Side-chain swaps in a minibinder against a Paenibacillus ABM domain protein

The target is an ABM domain-containing protein from Paenibacillus, modelled with this sequence: MVIIHAYFHVRTDALEAFMEQTKPLIESSTAEPGNISYALYRDVDQPNVLIMVEEWKDEQAVAIHNETPHLLQFLHQTKPLLAKPIQLKKYTVQS

The binder, a helical protein of 94 residues, starts as: SEDYRFFREMFEEILKDPKKAALLREVLRNFYPEYADRINEAGVPEEVIRLAFRSLMKNPGFRSALRAIRNSREPREKKVQRMYNVILFYLMTQ

The site is a mostly helical surface where the target's L71, L72, L75 and L88 form a hydrophobic patch beside the polar N66, E67 and H76. The binder meets it mainly with helix 6, with some help from helix 2. All structures and outcomes here are computed predictions, not laboratory measurements. Each variant is built from, and compared with, the best design so far, called the parent sequence.

Q: Imagine a binder that differs from the parent sequence only by F31N, in helix 2. How does its affinity compare?

A: Predicted affinity is much higher, and F31N is carried forward. Neither phenylalanine nor asparagine here keeps a contact with the target, but the binder's E26 gains a hydrogen bond to target H76. The benefit may be indirect, through how helix 2 sits.

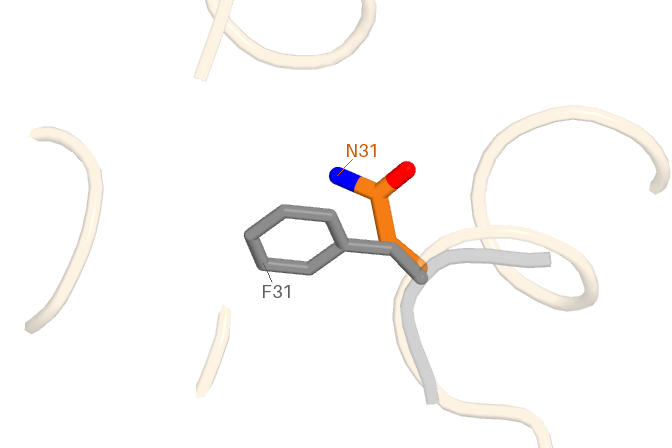
F31N, with no target residue near enough to draw; close-ups show old side chains in gray, new ones in orange and target residues in blue. Each close-up shows one of several predicted models, with close polar atoms joined by dashes; the text goes by what most predictions agree on, which may be fewer bonds.

Q: Does F89A, in helix 6, leave binding increased, decreased or unchanged?

A: Sharply decreased, by prediction. F89 rests against the target's N66, L71 and L75, and with alanine no reliable bound arrangement emerges. A methyl group probably leaves too much of the ring's space empty.

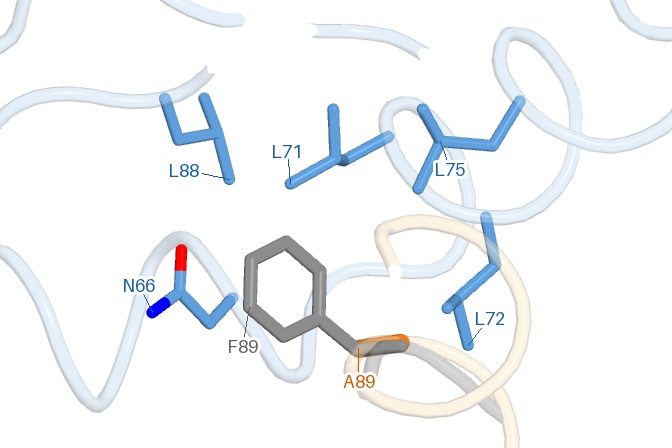
F89A overlaid on the parent's pose, with target N66, L71, L72, L75 and L88.

Q: Does the Y90N variant, also in helix 6, show enhanced affinity?

A: No, predicted affinity is greatly diminished. Y90 only grazes target N66, and asparagine makes no lasting contact. So small a change in contacts does not explain the loss.

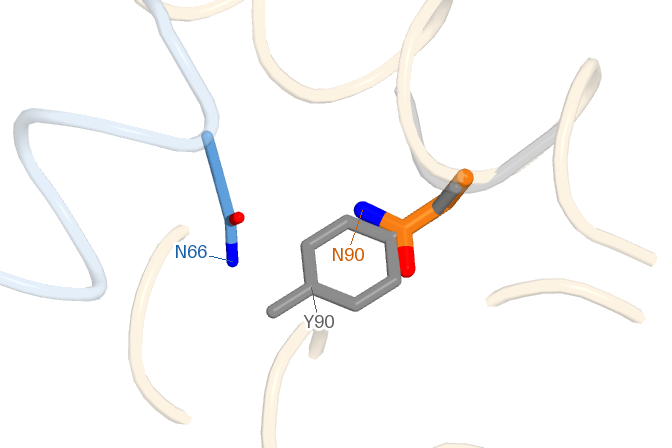
Y90N beside target N66.

Q: Suppose the only swap is F89M. How does affinity compare?

A: It is predicted to be much lower. Methionine still reaches the target's N66, L71 and L75, while target L72 trades contact with the binder's N85 for the binder's Y84 and L88. A flexible chain may fill this space less well than a flat, rigid ring.

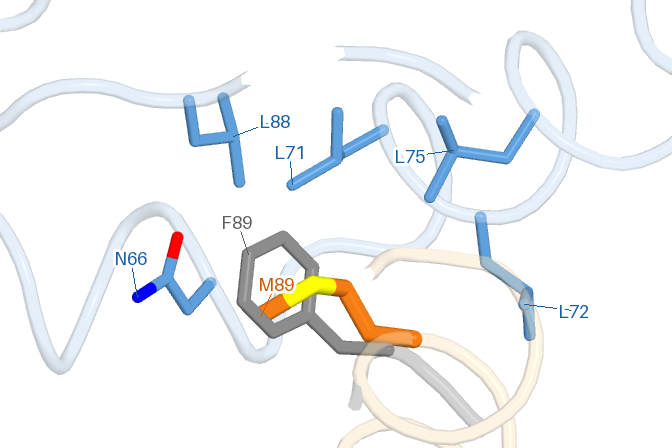
F89M among target N66, L71, L72, L75 and L88.

Q: How would you classify Q94A, at the binder's tail: binding increased, decreased or unchanged?

A: Essentially unchanged in the model, and the swap is not kept. Glutamine just brushes target P85 and alanine has no regular partner, so this side chain seems to contribute little.

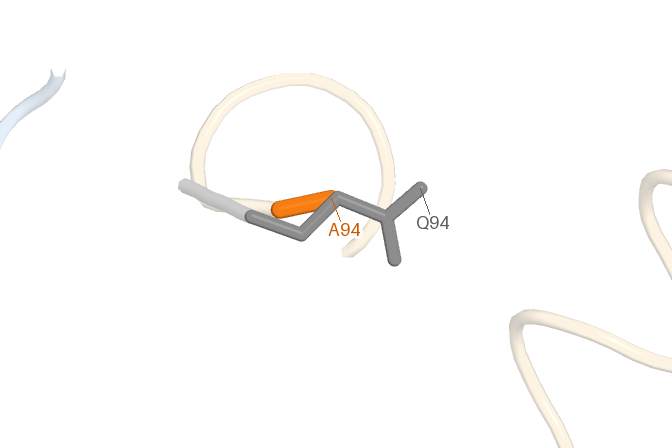
Q94A, with no target residue near enough to draw.

Q: Does E26L/R82Y, spanning helices 2 and 6, enhance affinity?

A: No, computed affinity falls steeply, and the binder cannot be placed with confidence. In the parent sequence, E26 hydrogen-bonds to target H76 and R82 forms a salt bridge with target E67. Both charged side chains go at once, so the blame cannot be divided.

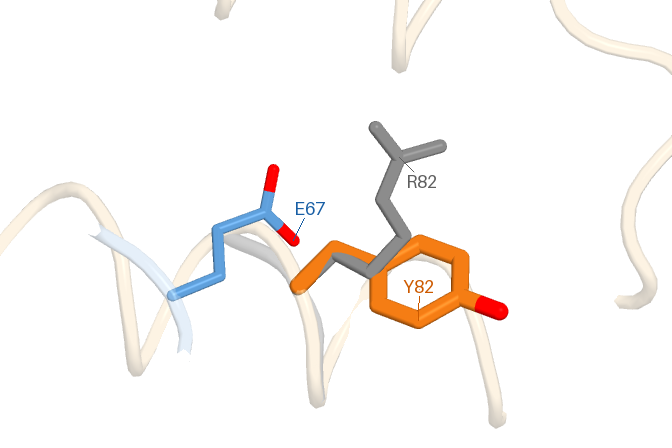
R82Y overlaid on the parent's pose, with target E67.

Q: Picture the parent sequence with only T93I, at the end of helix 6. How does its affinity compare?

A: Predicted affinity is higher, and T93I joins the parent sequence. Both residues lie against the target's L75 and L88. Isoleucine keeps threonine's branched shape but replaces its hydroxyl with hydrocarbon, which likely suits two leucines better.

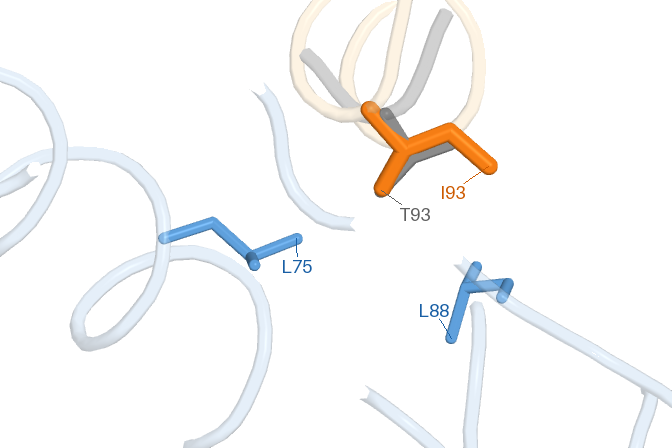
T93I beside target L75 and L88.

Q: Is binding increased, decreased or unchanged by I93Y?

A: Greatly decreased, the model predicts. Isoleucine's fit against target L75 and L88 gives way to an uncertain binding position. Tyrosine is probably too bulky for a spot that accepts threonine and isoleucine.

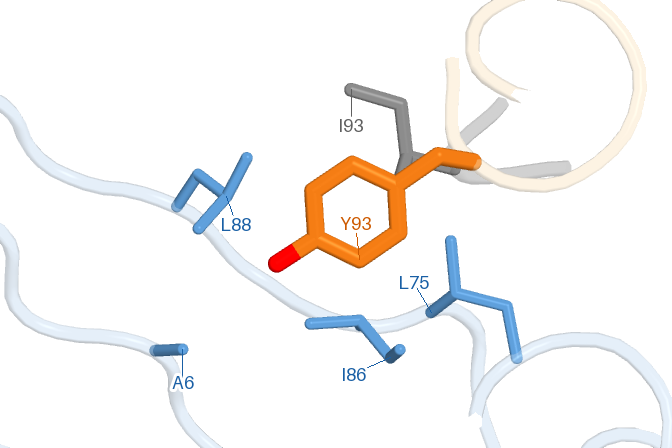
I93Y with target A6, L75, I86 and L88.

Q: Does the E26D variant show enhanced affinity over the parent sequence?

A: No, predicted affinity is comparable, and E26 stays. The shorter aspartate gives up glutamate's packing against target H76 but retains the hydrogen bond, suggesting that the bond matters more.

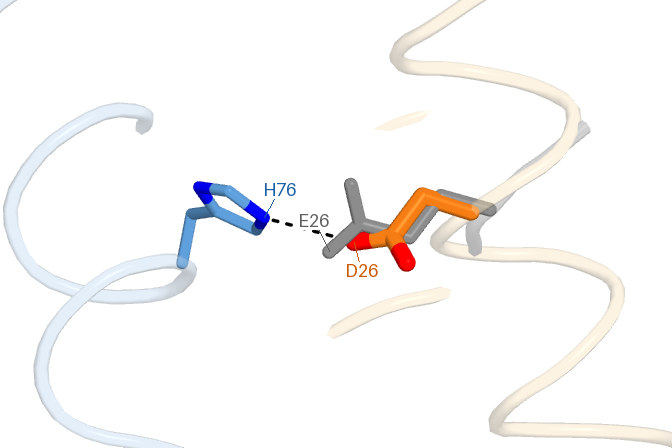
E26D beside target H76.

Q: Imagine F89Q as the sole difference. Where does affinity land?

A: Far lower, by prediction. The ring's contacts with target N66, L71 and L75 are replaced by no dependable bound structure. A polar amide is presumably a poor partner for the leucines.

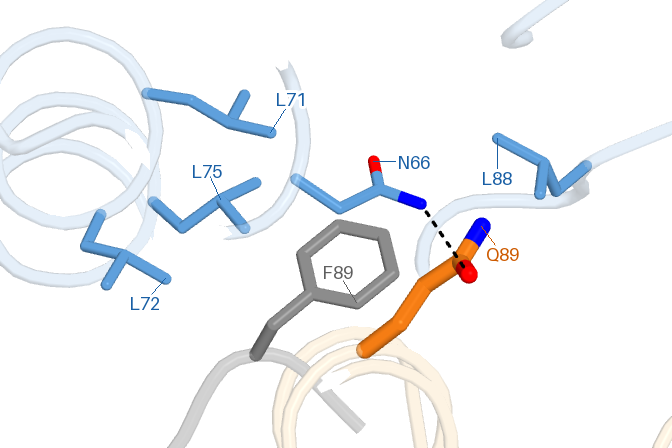
F89Q with target N66, L71, L72, L75 and L88.

Q: Does E26T/N85Y increase binding, decrease it or leave it unchanged?

A: Modelled binding decreases greatly. Threonine loses E26's hold on target H76. In helix 6, tyrosine keeps N85's packing against target E67 and L72 and adds P69, but loses the hydrogen bond to the E67 backbone. The binder's L88 also reaches target L72. The extra packing apparently cannot replace two hydrogen bonds, though neither swap is tested alone.

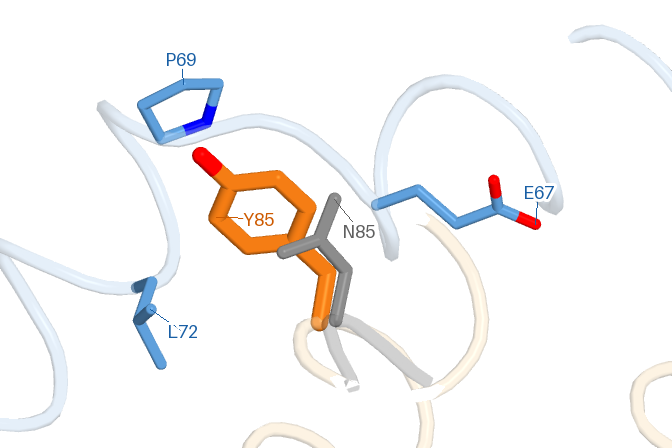
N85Y with target E67, P69 and L72.

Q: Does N30D/M92L, in helices 2 and 6, show enhanced affinity?

A: Yes, predicted affinity is enhanced, and both swaps are carried forward. Position 30 has no stable target contact before or after. Leucine at 92 keeps methionine's contacts with target L75 and H76 and drops L72, while the backbones of binder L91 and L92 gain hydrogen bonds to target K79. Those bonds may explain the gain, but neither swap can be credited alone.

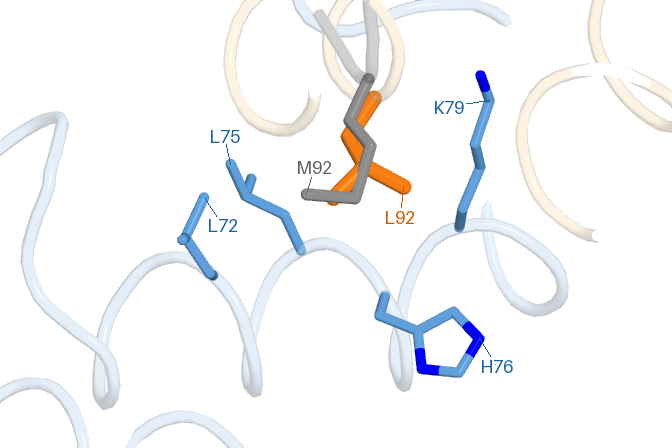
M92L with target L72, L75, H76 and K79.

Q: Consider a variant with only L56M, in helix 4. How does its affinity compare?

A: It is predicted to be roughly unchanged, and L56 stays. Neither side chain engages the target. The backbone bond from binder L92 to target K79 disappears, which suggests that this one bond is dispensable.

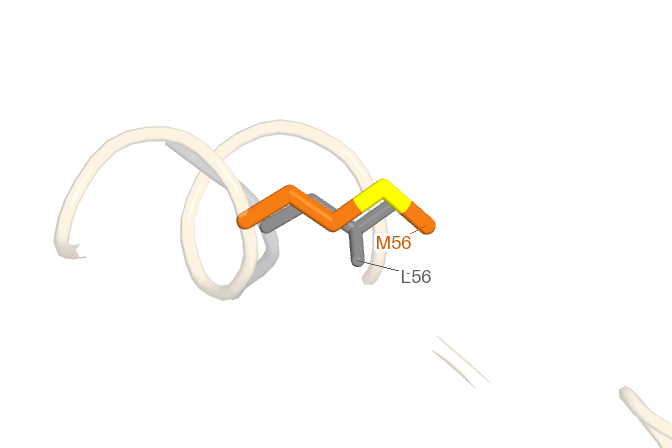
L56M, with no target residue near enough to draw.

Q: With E26K/F89Y, is binding increased, decreased or unchanged?

A: Decreased, in the prediction. Lysine still touches target H76 but loses the hydrogen bond. Tyrosine keeps the ring's contacts with target N66, L71 and L75 and adds a hydrogen bond to N66, without rescuing the pair.

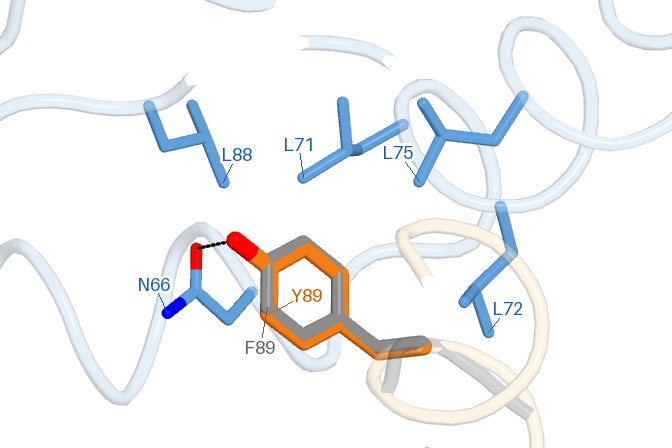
F89Y among target N66, L71, L72, L75 and L88.

Q: Does E26K by itself enhance affinity?

A: No, predicted affinity is diminished. Packing against target H76 again survives without the hydrogen bond, plausibly because lysine cannot accept one as glutamate and aspartate can. E26K could thus account for the previous loss, so tyrosine at 89 may be tolerated.

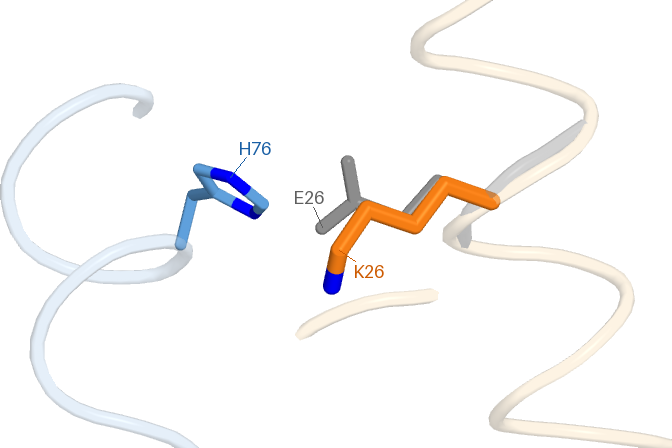
E26K beside target H76.

Q: Imagine the parent sequence with F89I/L92I. How does its affinity compare?

A: Computed affinity is lower. I89 keeps the ring's partners and adds target E67 and L72, while I92 retains only target L75. Both backbone bonds to target K79 vanish, as does packing by binder R82 on target E67 and binder N85 on target L72. The binder's D30 now meets target K79, and its Y84 and L88 meet target L72. Two side chains branching near the backbone may shift helix 6, but their effects cannot be separated.

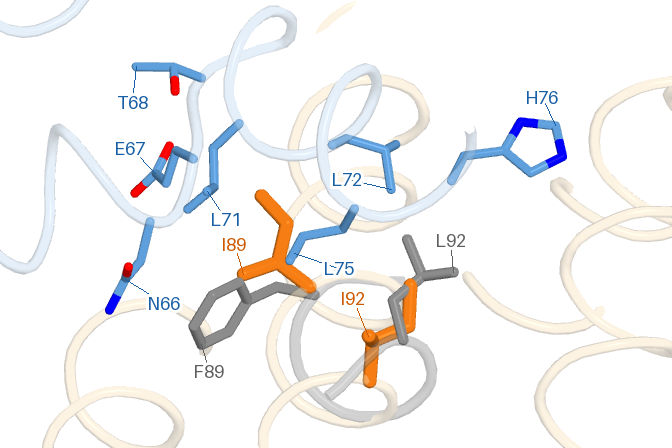
F89I/L92I with target residues including N66, E67, L71, L72, L75 and H76.

The best design overall carries N30D/F31N/M92L/T93I and is predicted to bind far better than the start, with a confidently modelled interface: SEDYRFFREMFEEILKDPKKAALLREVLRDNYPEYADRINEAGVPEEVIRLAFRSLMKNPGFRSALRAIRNSREPREKKVQRMYNVILFYLLIQ

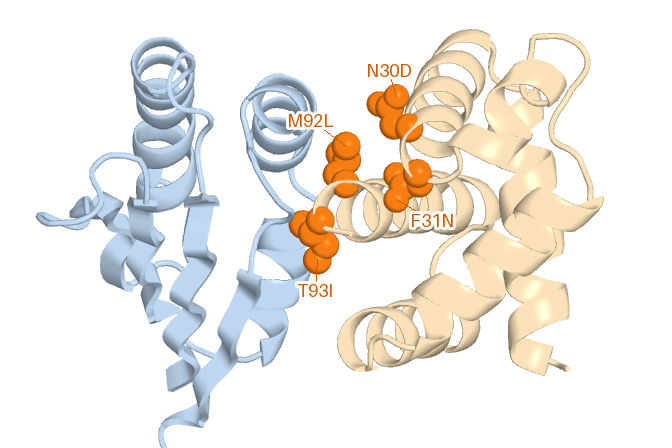
The final complex, with the target pale blue, the binder pale orange and side chains that differ from the start as orange spheres.

The predictions favor a binder whose helix 6 covers the target's leucines with well-fitted hydrophobic side chains: phenylalanine at 89, isoleucine at 93, and leucine at 92, which is supported only together with D30. Around that core they favor an acidic residue at 26 for target H76, and retaining R82 and N85 for target E67, although these two are changed only in paired swaps. Positions with little direct contact count too, with asparagine preferred over phenylalanine at 31 and tyrosine over asparagine at 90. They disfavor small or flexible replacements for the ring at 89, a bulky ring at 93, lysine at 26, and trading the hydrogen bonds around the patch for extra packing.